# Side-chain changes in a nanobody directed at a YafQ family toxin

The target is a YafQ family toxin from a type II toxin-antitoxin system of the Patescibacteria group. The site combines strands and loops rich in basic and aromatic residues.

Target sequence: MKTVKWRKSFKKDYNKLDNNKKRAWAAALRLLYYDPKNKKLRRHKLKGKYKGLESIDITPDLRALFFENNNKFVFYYLKNHNQLYS

Starting nanobody, the first baseline: QVQLQESGGGLVQAGGSLKLSCTASGLSFIIFSVGWFRQIARKKREFVASIELDNGNTNYLDSVKGRFIISRDDAKNTLYLQMNSLKPEDTAVYYCAARADDDGSRGEEDYDYWGQGTQVTVSS

Folding the sequences together gives this model.
Amino acid sequence: MKTVKWRKSFKKDYNKLDNNKKRAWAAALRLLYYDPKNKKLRRHKLKGKYKGLESIDITPDLRALFFENNNKFVFYYLKNHNQLYS
Amino acid sequence: QVQLQESGGGLVQAGGSLKLSCTASGLSFIIFSVGWFRQIARKKREFVASIELDNGNTNYLDSVKGRFIISRDDAKNTLYLQMNSLKPEDTAVYYCAARADDDGSRGEEDYDYWGQGTQVTVSS
């Protein structure tokens, strides 16, 4: 059973979300945990400065960036498309 | 696939200096907490030094404090350990390591990626 950890940067990003996006986050986390291959997550590995992390969709415009191994998920950032690719 | 590769080990006289390097492929060091461990024969790896990701704080094993300096070069994706005033008791295999989370713990079990190690031998 994997633990879920938040970095301080993730908590800061999360606290800026409205309630609808916070609910979308909870749903995406549930999906990642229980159905990690679900295509709605659009899960993929990141390149460049985020190399070593993966991305999943929270909403069409919002993504969570995270590290995973056999024991844990560690969430780093919540970013929209412009923030991720600018 | 992630690889950490140490270099710069060798034989040095007591009182001398060495600088270790660790390069990473498959991950960016700038988004991980990074550190050095060492293993004296038949013992557990012991924590030597680390750089915390979120605040940049450095941590040191008490016995190396003031003699060893951890640093990194983000542009080269490289971690360093400058070892000064070396003593025979510093003789060990030195490992670089990286971890995604950082709760201040110093255990080897808390690190996610490891290098293969480089031997440092300090003669009297």
């Amino acid at each position: 059973m994997k633990t879920v950890k938040w970095r301080k940067s993730f908590k800061k990003d999360y606290n800026k979300l409205d309630n609808n996006k916070k609910r979308a986050w909870a749903a995406a986390l549930r999906l990642l945990y229980y159905d990690p291959k679900n295509k709605k997550l659009r899960r993929h590995k990141l390149k460049g400065k985020y190399k070593g992390l993966e991305s999943i969709d929270i909403t069409p415009d919002l993504r969570a960036l995270f590290f995973e191994n056999n024991n844990k998920f560690v969430f780093y950032y919540l970013k929209n498309h412009n923030q991720l690719y600018s | 696939q992630v690889q950490l590769q140490e270099s710069g080990g060798g034989l040095v006289q007591a009182g001398g200096s060495l600088k270790l390097s660790c390069t990473a492929s498959g991950l960016s060091f700038i988004i991980f907490s990074v550190g050095w461990f060492r293993q004296i024969a038949r013992k557990k790896r012991e924590f030597v030094a680390s750089i915390e990701l979120d605040n940049g704080n450095t941590n040191y094993l008490d016995s190396v404090k003031g003699r060893f300096i951890i640093s990194r070069d983000d542009a080269k994706n490289t971690l360093y350990l400058q070892m000064n005033s070396l003593k025979p008791e510093d003789t060990a295999v030195y490992y670089c390591a990286a971890r995604a989370d950082d709760d201040g713990s110093r255990g080897e079990e808390d690190y996610d990626y490891w290098g293969q190690g480089t031997q440092v031998t300090v003669s009297s």

Numbering is sequential along each chain and follows no antibody scheme. All structures and effects on binding are computed estimates, untested by experiment.

## CDR2 and the start of CDR1

The first candidate has leucine in place of Asp54, a CDR2 residue that forms a salt bridge with target Arg7. This sequence is predicted to bind far more loosely. No reliable pose emerges, plausibly because leucine cannot pair with the arginine's charge.

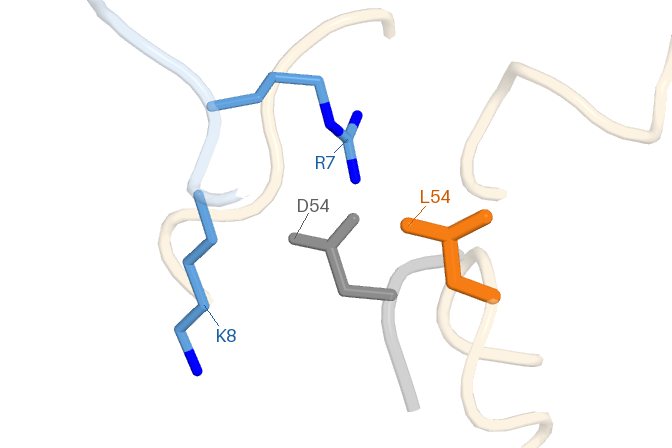
Leucine in place of Asp54, overlaid on the earlier pose near target Arg7 and Lys8, with the old side chain gray, the new one orange and target residues blue. These views use one predicted model apiece and draw its polar contacts as dashes; the text counts only contacts that most of the models share.

In CDR1, glutamate in place of Gly26 accompanies tyrosine in place of Ser28. The glycine grazes target Lys51 and Gly52, while the serine rests against Lys49 and shares a backbone hydrogen bond with Lys51. The mutant looks like a large step backward in the model. The pose shifts, neither new residue makes steady contact, and binder Ile31 loses target Tyr50, Leu53 and Tyr76. Added bulk may displace the loop, but neither change can be singled out.

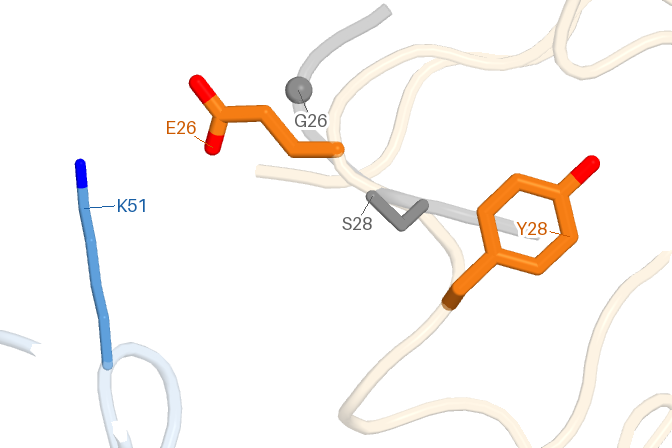
Tyrosine in place of Ser28 and glutamate in place of Gly26 near target Lys51, with the old binder overlaid on the new pose.

Alanine in place of the binder's Leu53 shortens a CDR2 side chain that lies against target Arg7. This variant is the stronger predicted binder and becomes the baseline. Alanine only brushes Arg7, but binder Asp102 now contacts that arginine and hydrogen-bonds to the Lys8 backbone, and binder Phe32 reaches the target's Leu53. The smaller residue may let CDR3 settle closer.

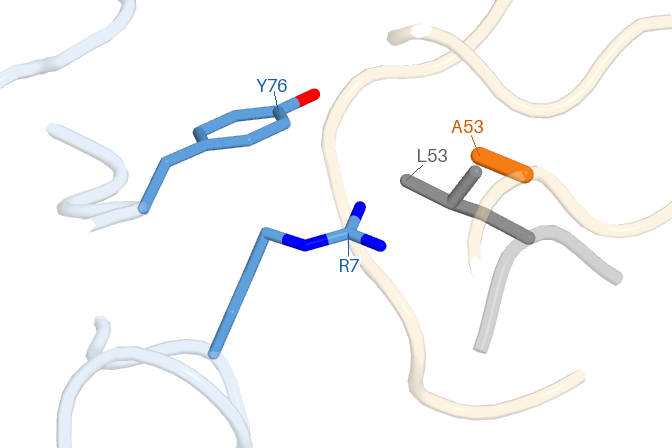
Alanine in place of binder Leu53, with target Arg7 and Tyr76.

## The central contacts and their CDR1 neighbors

Glutamate in place of Gly26, at the fringe by target Lys51 and Gly52, now comes with glutamate in place of Ala100. This CDR3 alanine sits against target Phe67, Val74 and Tyr76, and its backbone hydrogen-bonds to Arg7 and Tyr76. The sequence is expected to bind much more loosely. It yields no dependable pose. Burying a charge among hydrophobic residues could be costly, although the change at position 26 may also contribute.

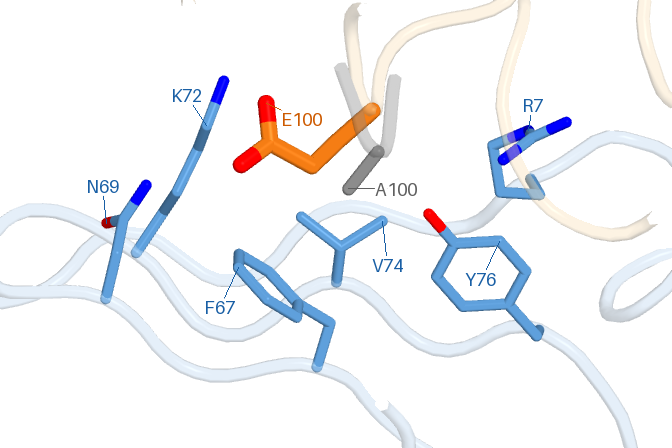
Glutamate in place of Ala100, with target Arg7, Phe67, Val74 and Tyr76.

Tryptophan in place of Phe32 enlarges a CDR1 ring that meets target Gly52, Leu53 and Phe67. The modeled result is a step backward. Tryptophan retains Gly52 and Phe67 but loses Leu53, while binder Ile31 and Asp102 gain polar contacts with Arg7. The larger ring probably fits this surface less well.

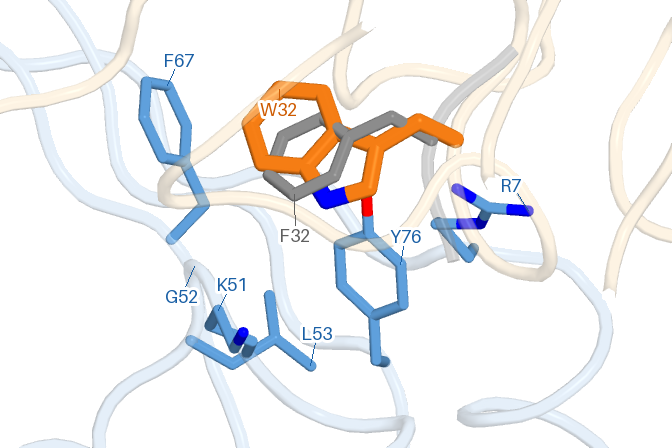
Tryptophan in place of Phe32, with target Gly52, Leu53 and Phe67.

Threonine in place of Ser28 adds a methyl group to a residue that lies against target Lys49 and hydrogen-bonds to the backbones of Lys49 and Lys51. The variant is predicted to be neither stronger nor weaker, and the baseline stands. The hydroxyl switches to the Gly48 backbone, the Lys51 bond persists, and binder Phe32 loses target Leu53. Either small hydroxyl side chain appears adequate.

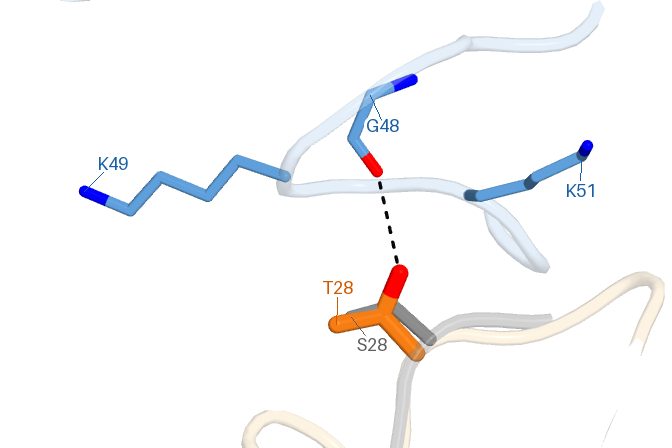
Threonine in place of Ser28, with target Gly48, Lys49 and Lys51.

The next candidate carries methionine in place of Leu27, which only skims target Lys51 and Gly52. Its computed binding is about as tight as before, so leucine stays. Methionine is equally peripheral, which probably explains the tolerance. Binder Phe32 again loses target Leu53, suggesting that this contact is dispensable.

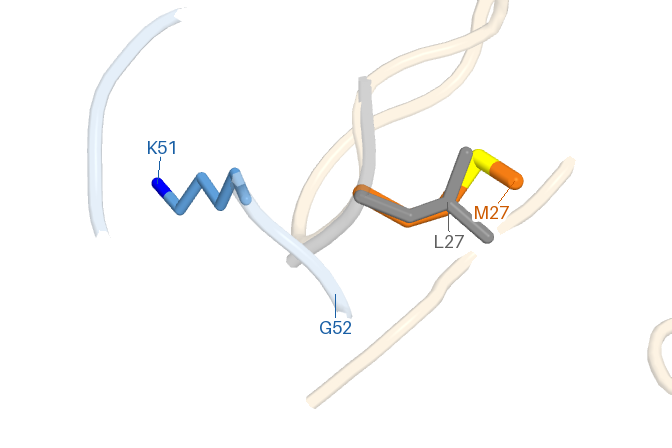
Methionine in place of Leu27, with target Lys51 and Gly52.

## Charged residues of CDR3 and CDR1

Aspartate in place of Arg99 reverses the charge of a CDR3 residue in slight contact with target Tyr76. In the model, this is a major setback. Asp99 gains a salt bridge with Lys72, and binder Asp102 gains one with Arg7 while losing its bond to the Lys8 backbone. These contacts do not readily explain the size of the decline. Another negative charge may disturb an already acidic loop.

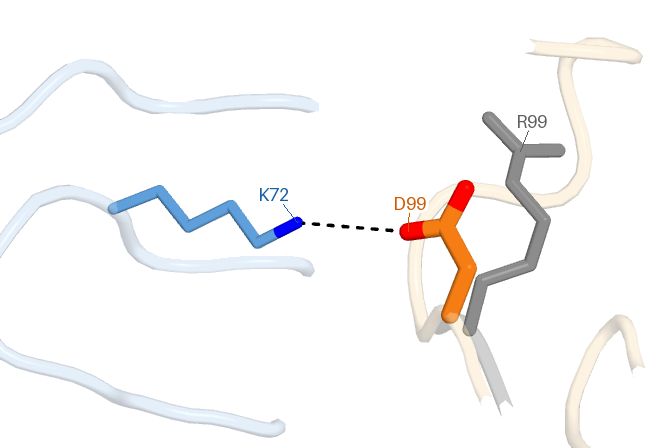
Aspartate in place of Arg99, with target Lys72.

One candidate has asparagine in place of both Asp101 and Asp112 in CDR3. Asp101 forms salt bridges with target Lys5 and Lys72, while Asp112 pairs with Lys72, hydrogen-bonds to Asn69 and touches Phe67. The variant is by far the weaker predicted binder. Asn101 makes only glancing contacts, and Asn112 keeps just Phe67. Because the shapes hardly change, lost charge is the likely cause, though each position's share is unknown.

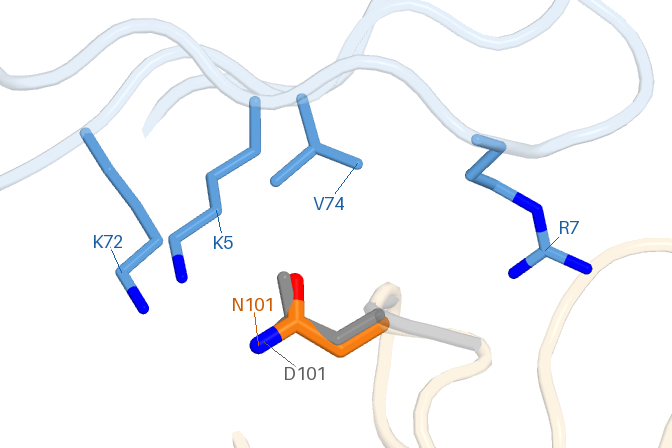
Asparagine in place of Asp101, with target Lys5, Arg7, Lys72 and Val74.

Aspartate in place of Ser33 alters a CDR1 position with no consistent target contact. This sequence is predicted to bind more tightly and becomes the baseline. Asp33 forms a salt bridge with target Arg7, while binder Asp101 gains contact with Val74 and Ala100 loses its packing against Tyr76. The new charge pair probably accounts for the gain.

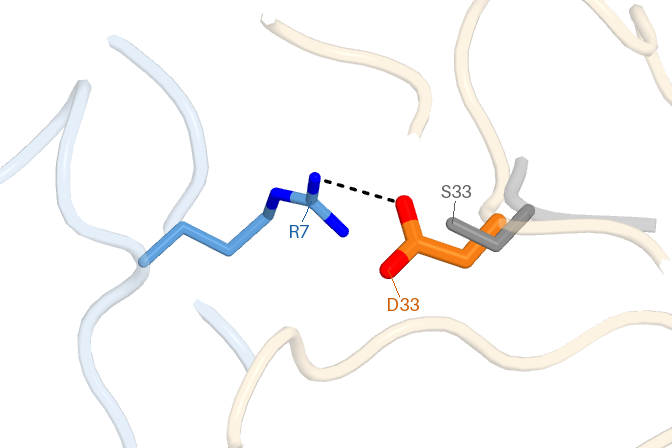
Aspartate in place of Ser33, with target Arg7.

Serine in place of Ile30 is combined with lysine in place of Arg99. The isoleucine lightly touches target Lys49, and the arginine grazes Arg7 and Tyr76. The mutant looks like an improvement in the model, and both changes enter the baseline. Ser30 remains marginal and Lys99 has no steady contact. Binder Ala100 regains packing against Tyr76, while Ile31 loses its own and Asp101 leaves Val74. These shifts give no clear explanation, and neither change can be credited alone.

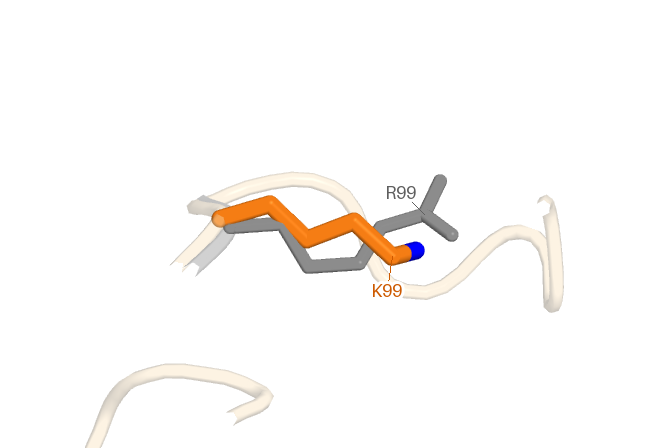
Lysine in place of Arg99, with no target residue near enough to be drawn.

## Around target Arg7 and Phe67

Leucine in place of Asp102 removes a CDR3 carboxylate from a residue that lies against target Arg7 and hydrogen-bonds to the Lys8 backbone. This variant is a much weaker predicted binder. Leucine touches both residues without the hydrogen bond, and binder Asp101 loses its salt bridge with Lys72. Nonpolar contact seems a poor substitute on this basic patch.

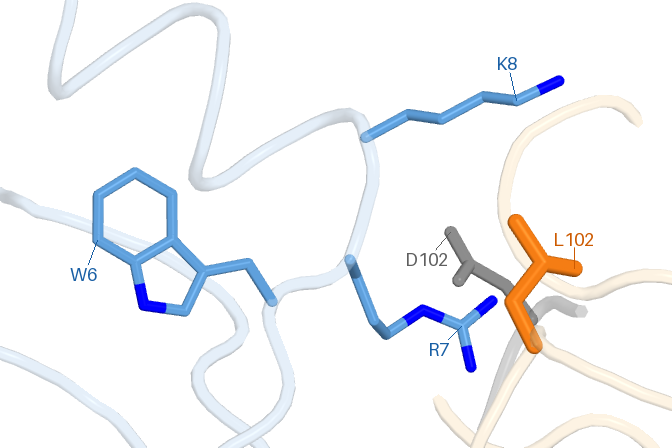
Leucine in place of Asp102, with target Trp6, Arg7 and Lys8.

Tyrosine in place of Phe32 adds a hydroxyl to the ring contacting target Gly52 and Phe67. The sequence is expected to bind more loosely. Tyrosine keeps Phe67 but loses Gly52, although binder Asp102 gains a salt bridge with Arg7. Together with the tryptophan result, this suggests little room beyond phenylalanine.

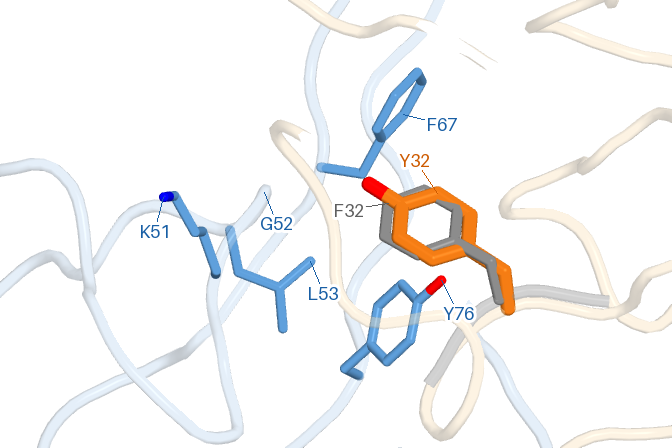
Tyrosine in place of Phe32, with target Gly52, Leu53, Phe67 and Tyr76.

Serine in place of Asp102 puts a small, neutral residue where aspartate meets target Arg7 and the Lys8 backbone. The model indicates a step backward. Serine touches and hydrogen-bonds to Arg7 but loses the Lys8 bond. Its polarity may explain why the penalty is smaller than with leucine.

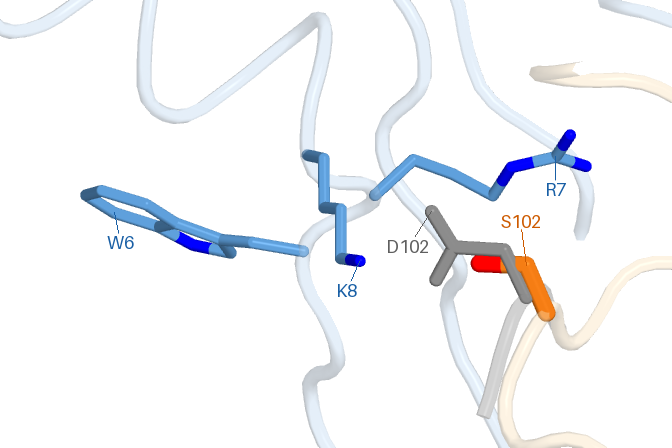
Serine in place of Asp102, with target Trp6, Arg7 and Lys8.

Another candidate has tryptophan in place of Asp54, a salt-bridge partner of target Arg7, and glutamate in place of Asp102, which contacts Arg7 and the Lys8 backbone. It is the weaker predicted binder. Glu102 preserves the backbone bond and forms a salt bridge with Arg7, whereas Trp54 rests against Ser9 instead. Losing the charge at position 54 would fit the earlier leucine result, but the effects cannot be separated.

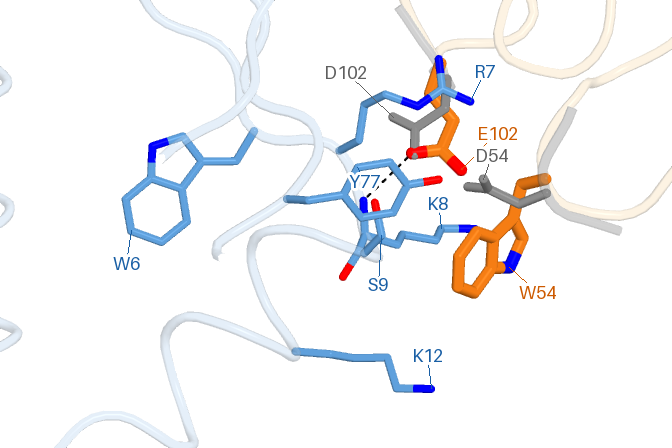
Glutamate in place of Asp102 and tryptophan in place of Asp54, with target Arg7, Lys8 and Ser9.

Phenylalanine in place of Ala100 introduces a ring where alanine meets target Phe67, Val74 and Tyr76 and bonds through its backbone to Arg7 and Tyr76. This sequence is predicted to bind far more loosely. The backbone bonds survive, but the Val74 contact disappears. Binder Ile31 loses its hydrogen bond to Tyr76, and Phe32 trades Phe67 for target Leu53 and Tyr76. The ring probably crowds the neighboring CDR1 residues.

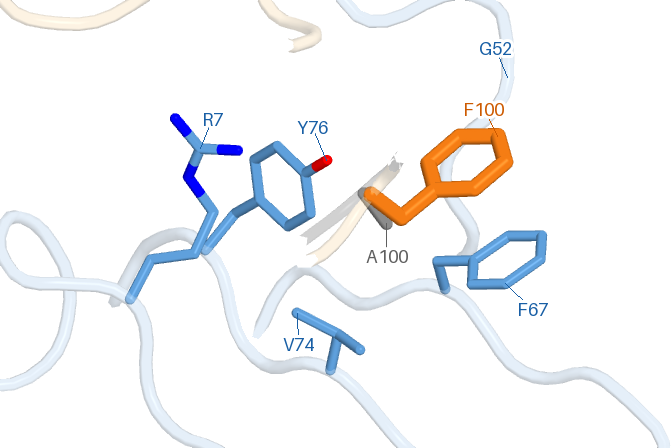
Phenylalanine in place of Ala100, with target Arg7, Phe67, Val74 and Tyr76.

## The interface as a whole

The best design has serine in place of Ile30, aspartate in place of Ser33, alanine in place of Leu53 and lysine in place of Arg99. Its interface is modeled with confidence, and its predicted binding is far better than that of the starting nanobody.

Final sequence: QVQLQESGGGLVQAGGSLKLSCTASGLSFSIFDVGWFRQIARKKREFVASIEADNGNTNYLDSVKGRFIISRDDAKNTLYLQMNSLKPEDTAVYYCAAKADDDGSRGEEDYDYWGQGTQVTVSS

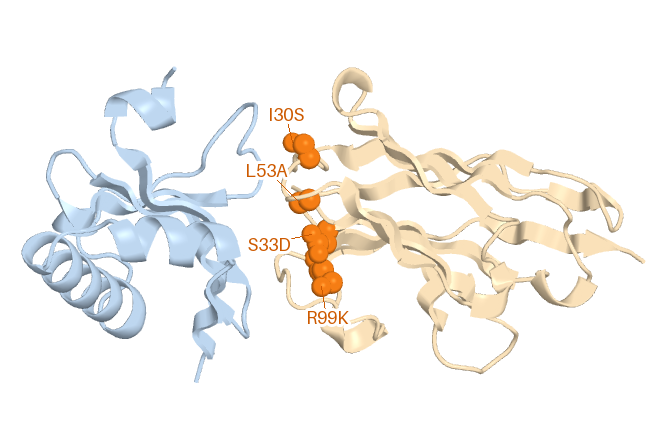
The final complex, with the target pale blue, the binder pale orange and side chains that differ from the start shown as orange spheres.

The predictions favor acidic residues around a closely fitted hydrophobic center. Binder Asp33, Asp54 and Asp102 surround target Arg7, with alanine preferred over leucine at binder position 53. Asp101 and Asp112 engage target Lys72, and Asp101 also reaches Lys5. At the center, a small Ala100 and a plain phenyl ring at position 32 meet target Phe67, as does binder Tyr113, while Ile31 covers target Tyr50 and Leu53. Serine or threonine at position 28 suits the backbone of the target's Lys49 loop.

The models disfavor larger rings at position 32, bulk at position 100 and removal of the interface carboxylates. Negative charge also needs the proper location: aspartate helps at position 33 but is strongly disfavored at position 99, despite forming a salt bridge there.